Mutating a nanobody against a WYL domain-containing protein

The target is a WYL domain-containing protein from an Armatimonadota bacterium.

Target sequence: MDFEKLDRELDKGKKIAVTYEYPSTIRDKATGSIYRQRTDELLDVAPERKRLFVRYKGKTPIWIEAYEVIRIEGMESKS

Starting nanobody, numbered sequentially like the target: QVQLQESGGGLVQAGGSLRLSCAGSGRPLSKFMVAWFRQAPGKEREFVSSIRPSGGNKVYRDSVKGRFTIARDNAANAVYLQMNSLKPEDTAVYYCAAISRTEPEIYWGQGTQVTVSS

Every structure and binding effect here is a computed estimate, not a measurement.

1. The starting nanobody is the first template, the design each mutant is built on and compared with. Its Ile106, in CDR3, rests against target Phe53. Does Ile106Phe weaken or strengthen the predicted grip? It strengthens it, and this mutant becomes the template. The ring keeps Phe53 and also reaches target Thr60, probably covering more of this patch, although binder Trp108 loses its own contact with Thr60.

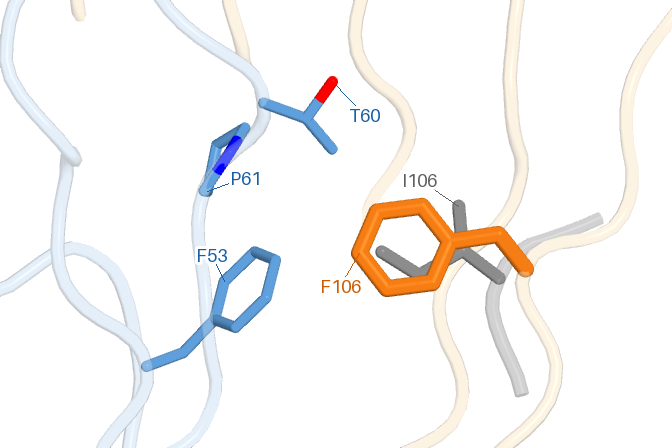
Ile106Phe beside target Phe53, Thr60 and Pro61, with the old side chain gray, the new one orange and target residues blue. Each close-up shows one of several predicted models, with close polar atoms joined by dashes; some don't hold up in repeat predictions, and the text doesn't count them.

2. Arg52, in CDR2, forms salt bridges with target Asp7, Asp11 and Asp44 and lies against Leu10. Is Arg52Asp expected to bind at least as well as the template? No, it falls far short. The mutant cannot be placed reliably on the target, most likely because a negative charge is repelled by this cluster of aspartates.

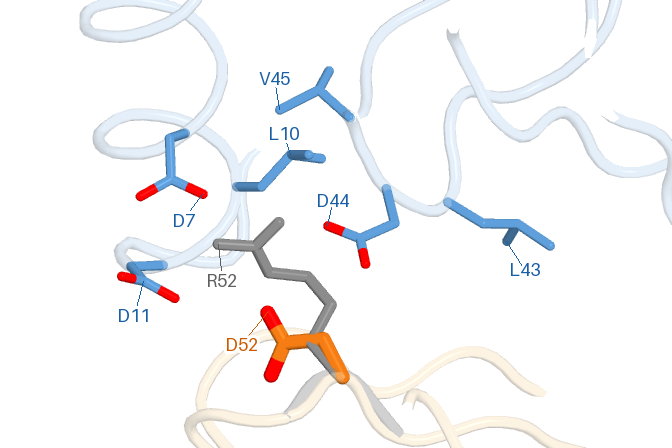
Arg52Asp, laid onto the template's pose, near target Asp7, Leu10, Asp11 and Asp44.

3. Val59, in CDR2, sits against target Glu41 and Leu43. Does Val59Tyr damage modelled binding? It does. Tyrosine keeps both contacts and hydrogen-bonds to the Leu43 backbone, but binder Asn57 loses its bond to the backbone of target Lys14. The bulky ring may displace its neighbours.

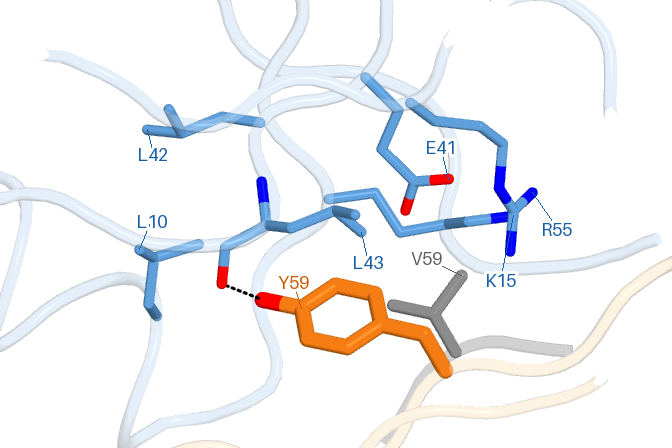
Val59Tyr near target Glu41, Leu43 and Arg55.

4. Pro104, in CDR3, makes no lasting contact with the target. Does Pro104Leu loosen or tighten the predicted grip? It tightens it greatly, and the template now carries Leu104. Leucine nestles against target Arg49, Arg51 and Trp63. Arginine has a greasy stem beneath its charged tip, so these residues probably offer a hydrophobic niche that proline left empty.

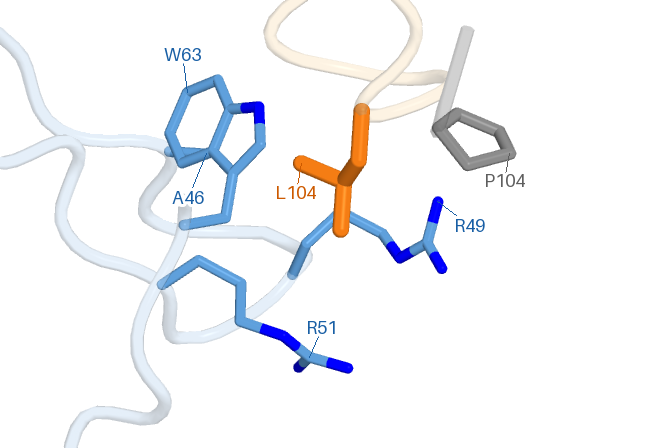
Pro104Leu near target Arg49, Arg51 and Trp63.

5. Suppose Leu104, lodged among target Arg49, Arg51 and Trp63, becomes aromatic. Does Leu104Tyr keep up with the template in predicted binding? No, it falls far behind. Tyrosine touches the same residues and adds a hydrogen bond to Arg51, while a distant salt bridge from binder Glu44 to target Lys59 disappears. The contacts hardly explain so large a drop; the ring may be too bulky.

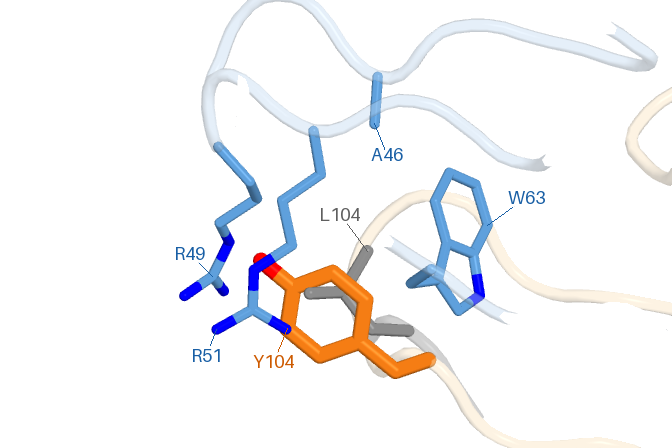
Leu104Tyr near target Arg49, Arg51 and Trp63.

6. Leu104 touches target Arg49 and Arg51, both positively charged, as well as Trp63. Does Leu104Asp harm computed binding? It does; binding suffers. Aspartate forms salt bridges with both arginines but gives up Trp63. Charge pairing apparently cannot repay the lost hydrophobic contact.

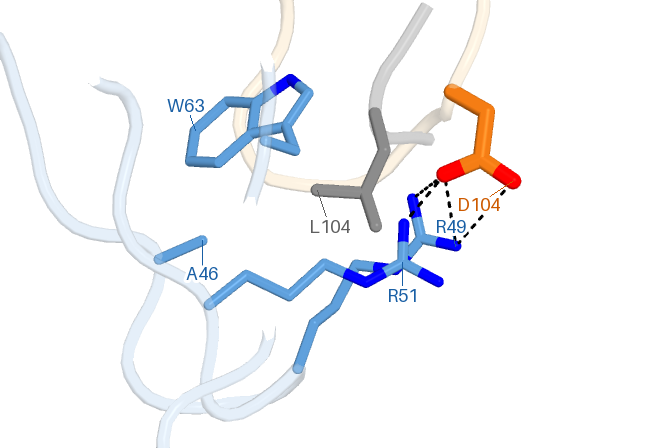
Leu104Asp near target Arg49, Arg51 and Trp63.

7. Leu104 still lies against target Arg49, Arg51 and Trp63. Is Leu104Phe predicted to weaken or strengthen the grip? To weaken it. Phenylalanine keeps those contacts and reaches target Ala46, but binder Arg101 loses its hold on Asp7, Val45 and Ala46. Together with the tyrosine result, this suggests that a ring fits the niche less well than leucine.

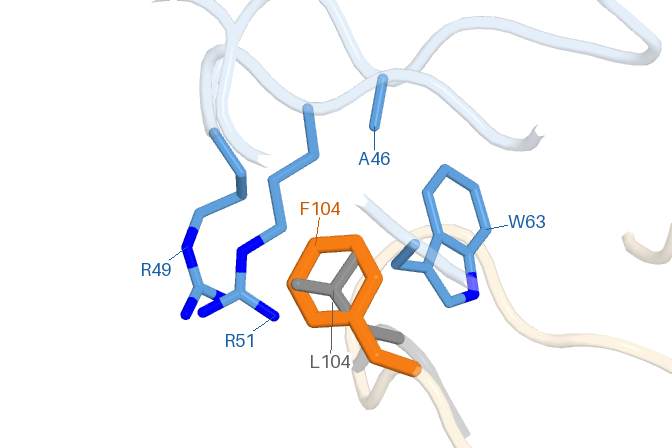
Leu104Phe near target Ala46, Arg49, Arg51 and Trp63.

8. In CDR3, Ser100 only grazes target Trp63, while Phe106 covers Phe53 and Thr60. Does Ser100Asp + Phe106Leu reach the template's predicted standard? Yes, it matches it, but without a gain the template stays. Asp100 remains at the fringe, and Leu106 keeps Phe53 without Thr60. Leucine may be an adequate substitute, though the paired mutations cannot be judged separately.

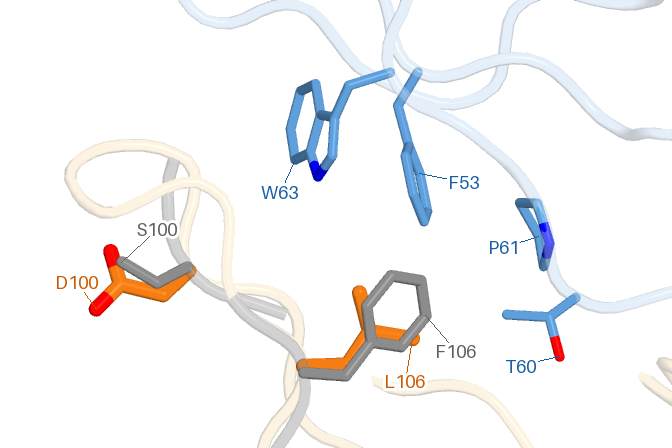
Ser100Asp + Phe106Leu near target Phe53, Thr60 and Trp63.

9. Asn57, in CDR2, touches target Leu10 and hydrogen-bonds to the backbones of Leu10 and Lys14. Does Asn57Leu damage modelled binding? It doesn't; binding is stable, and the template is kept. Leucine bonds to Leu10 through its own backbone and leans on Leu10 and Gly13, which plausibly offsets the lost bond to Lys14.

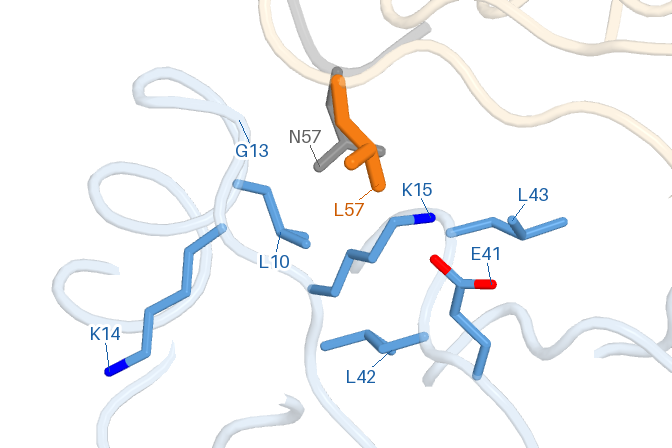
Asn57Leu near target Leu10, Gly13 and Lys14.

10. Arg52 still pairs with target Asp7, Asp11 and Asp44. Does Arg52Leu weaken or strengthen the predicted grip? Neither; it is essentially unchanged, and Arg52 stays. Leucine sits against target Leu10 and Asp44, while binder Asn57 switches its hydrogen bonds to Lys15 and Leu43. The salt bridges thus seem dispensable, so the earlier aspartate probably suffered from its own charge more than from their loss.

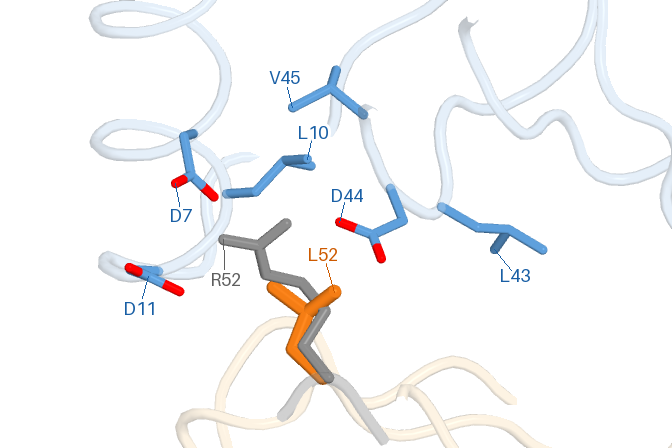
Arg52Leu near target Asp7, Leu10, Asp11 and Asp44.

11. Gly56, in CDR2, just brushes target Leu10 and Asp11. Is Gly56Ser expected to bind as well as the template? Yes, it draws level, though it is not carried forward. Serine touches Asp11 and hydrogen-bonds to it. Such a bond may only replace one that water would otherwise supply.

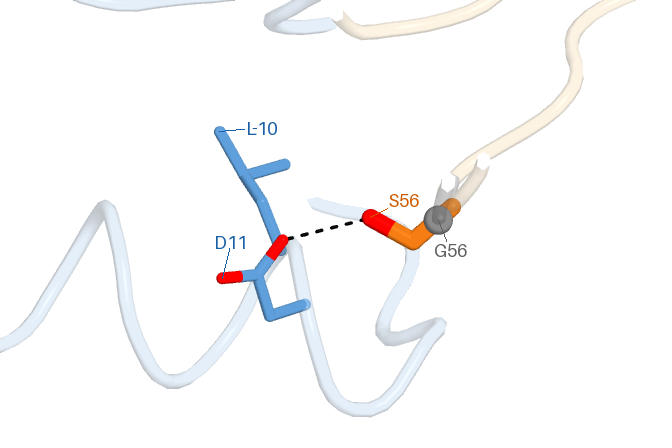
Gly56Ser near target Leu10 and Asp11.

12. Met33, in CDR1, lies against target Leu43, Asp44 and Phe53, and Arg52 faces the aspartates beside Leu10. Does Met33Leu + Arg52His hurt computed binding? It doesn't; binding improves, and both mutations enter the template. Leu33 keeps methionine's partners, while His52 hydrogen-bonds to Asp7 and touches Leu10. Binder Pro53 and Ser54 now settle against target Asp44 and Asp11, respectively. More compact side chains may let CDR2 sit closer, but neither mutation can claim the gain alone.

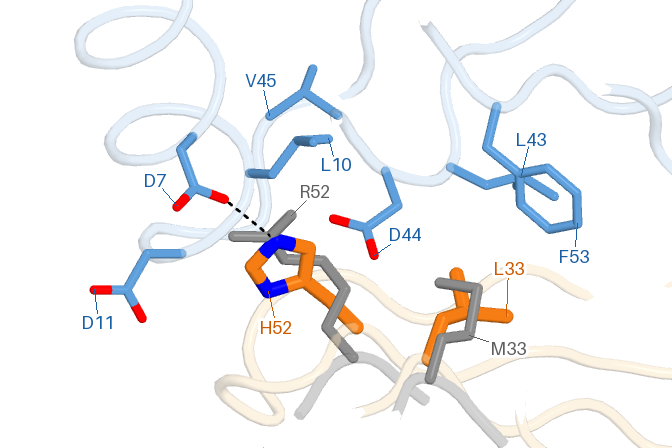
Met33Leu + Arg52His near target Asp7, Leu10, Leu43, Asp44 and Phe53.

13. Ser100 skims target Trp63, while Arg101, also in CDR3, forms salt bridges with Asp7 and Asp44, bonds to the Val45 backbone and touches Ala46. Does Ser100Thr + Arg101His loosen or tighten the predicted grip? It loosens it. Thr100 stays peripheral, and His101 hydrogen-bonds to Asp44 and touches Ala46 but misses Asp7 and Val45. Losing arginine's reach and charge is the likelier cause, though threonine may contribute.

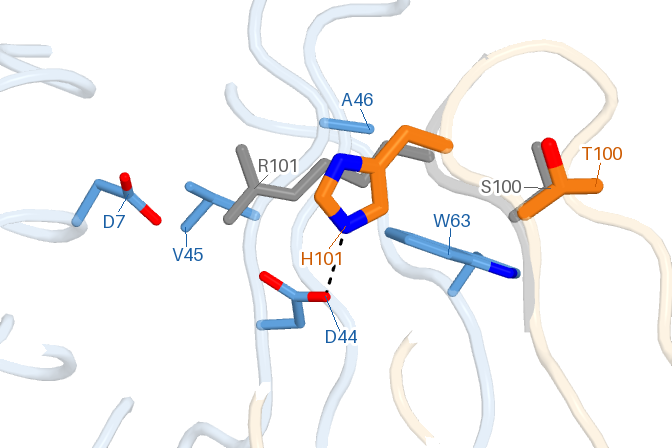
Ser100Thr + Arg101His near target Asp7, Asp44, Val45, Ala46 and Trp63.

14. Phe106 spans target Phe53 and Thr60. Does Phe106Val clear the template's bar for predicted binding? No, it falls short. Valine makes no persistent target contact, and the backbone of binder Leu104 loses a hydrogen bond to target Trp63. Valine is probably too short to reach Phe53, which isoleucine, leucine and phenylalanine all touch.

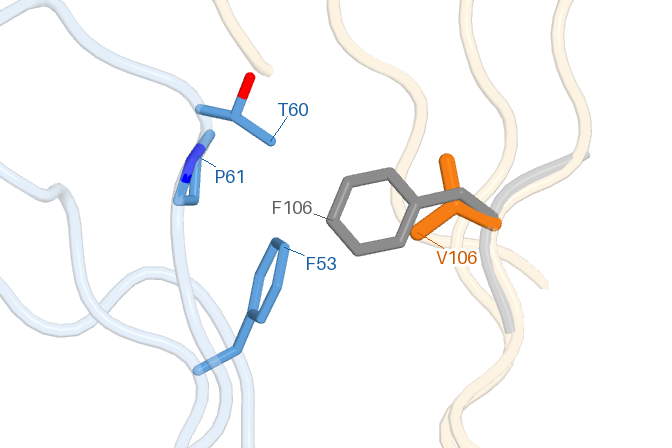
Phe106Val near target Phe53, Thr60 and Pro61.

15. Glu103, in CDR3, has only fleeting contact with target Arg49. Does Glu103Thr damage modelled binding? It doesn't; binding holds steady, and the template is unchanged. Threonine is just as marginal, which suggests that glutamate gains little from the nearby positive charge.

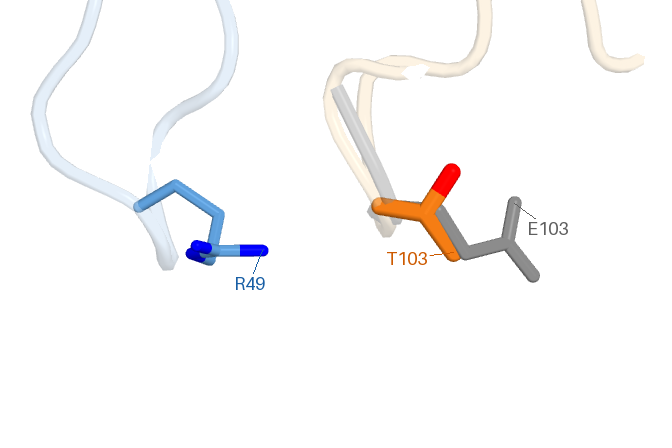
Glu103Thr near target Arg49.

16. In the template containing Leu33 and His52, Asn57 touches target Leu10 and bonds to the backbones of Leu10 and Lys14. Does Asn57Leu weaken or strengthen the predicted grip here? Neither, so Asn57 remains. Leucine keeps the backbone bond to Leu10 and again trades the Lys14 bond for contact with Gly13, apparently an even exchange in both settings.

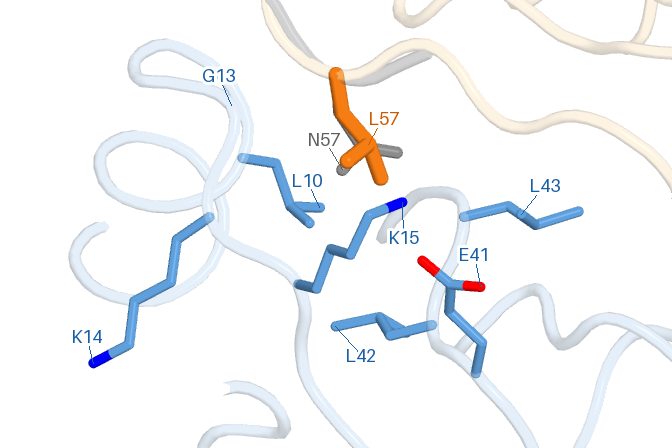
Asn57Leu near target Leu10, Gly13 and Lys14.

17. Ser50, in CDR2, grazes target Leu43, and Leu104 fills the niche at Arg49, Arg51 and Trp63, its backbone bonded to Trp63. Is Ser50Gln + Leu104Pro expected to match the template? No, it falls far short. Gln50 touches Leu43 and bonds to its backbone, but binder Leu33 loses that residue, and Pro104 merely brushes Arg49. Given the earlier gain from replacing proline, the emptied niche probably explains much of the drop, though glutamine may add to it.

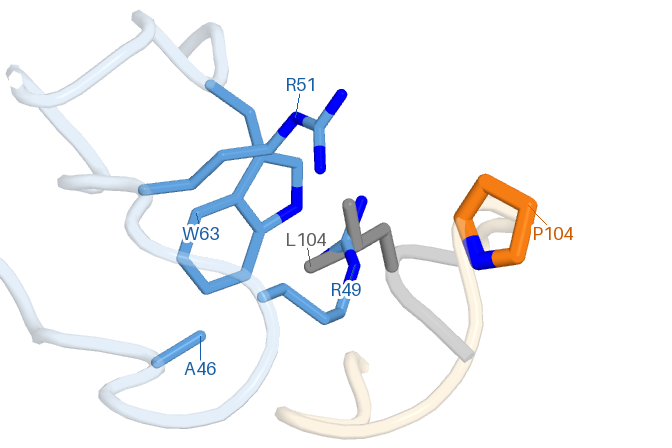
Leu104Pro near target Arg49, Arg51 and Trp63.

18. Ser54, in CDR2, touches target Asp11 and hydrogen-bonds to it. Does Ser54Ala impair computed binding? It doesn't; binding is stable, and the template stays as it is. Alanine keeps the contact without the bond, and binder His52 now touches Asp11 too. As with Gly56Ser, a hydrogen bond to this aspartate seems worth little.

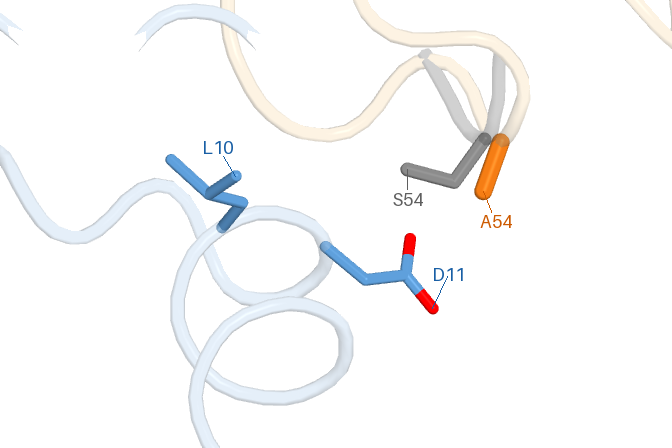
Ser54Ala near target Leu10 and Asp11.

19. Ser50 lies at the edge of target Leu43, and Phe106 rests on Phe53 and Thr60. Does Ser50Leu + Phe106Asp weaken or strengthen the predicted grip? It weakens it severely, and no dependable complex emerges. A charge against Phe53 is likely costly, and leucine may crowd position 50, but their shares cannot be separated.

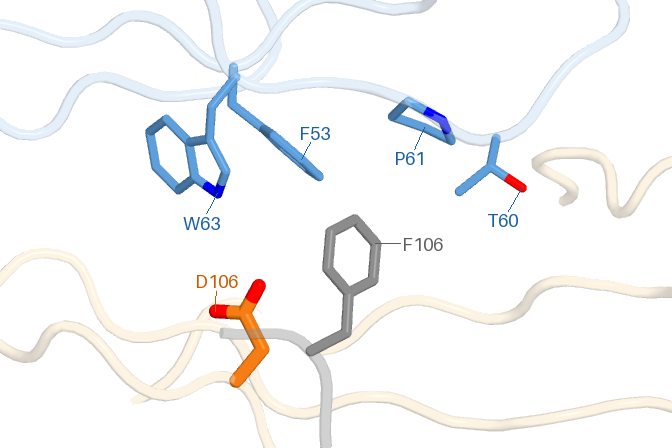
Phe106Asp near target Phe53, Thr60, Pro61 and Trp63.

The best design is the template from mutant 12, carrying Met33Leu + Arg52His + Pro104Leu + Ile106Phe. It is predicted to bind far better than the starting nanobody, with a confidently modelled interface.

Final sequence: QVQLQESGGGLVQAGGSLRLSCAGSGRPLSKFLVAWFRQAPGKEREFVSSIHPSGGNKVYRDSVKGRFTIARDNAANAVYLQMNSLKPEDTAVYYCAAISRTELEFYWGQGTQVTVSS

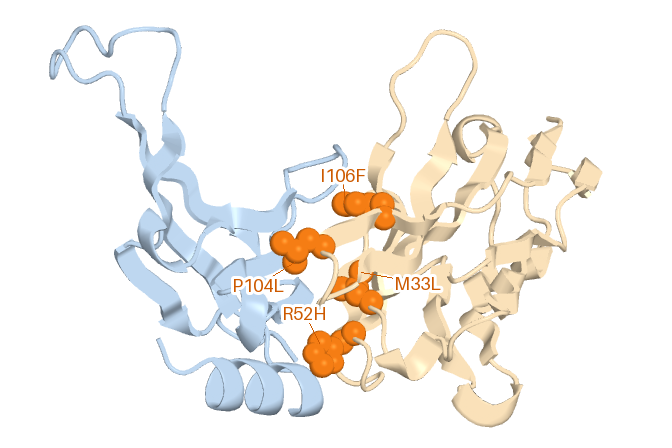
The final complex, with the target pale blue, the binder pale orange and side chains that differ from the start as orange spheres.

The predictions favor well-sized hydrophobic side chains against the target's strands. Binder position 104 wants leucine among target Arg49, Arg51 and Trp63; proline, aspartate and aromatic rings all do less well. Position 106 wants enough reach to cover target Phe53, with phenylalanine preferred to isoleucine or valine, and leucine possibly sufficient. Binder Leu33 and Ile99 also lie on Phe53, and Val59 suits target Leu43 better than tyrosine does.

Facing target Asp7, Asp11 and Asp44, the predictions favor keeping binder Arg101, though it was replaced only in a paired mutant. Position 52 accepts arginine or leucine, and does best as histidine alongside Leu33, but aspartate should be avoided there. Binder positions 54, 56, 57 and 103 tolerate the mutations tried without gaining from them. Larger residues at position 50 deserve caution, although they appear only beside other suspect mutations. Overall, this target is predicted to reward a snug fit more than extra hydrogen bonds or salt bridges.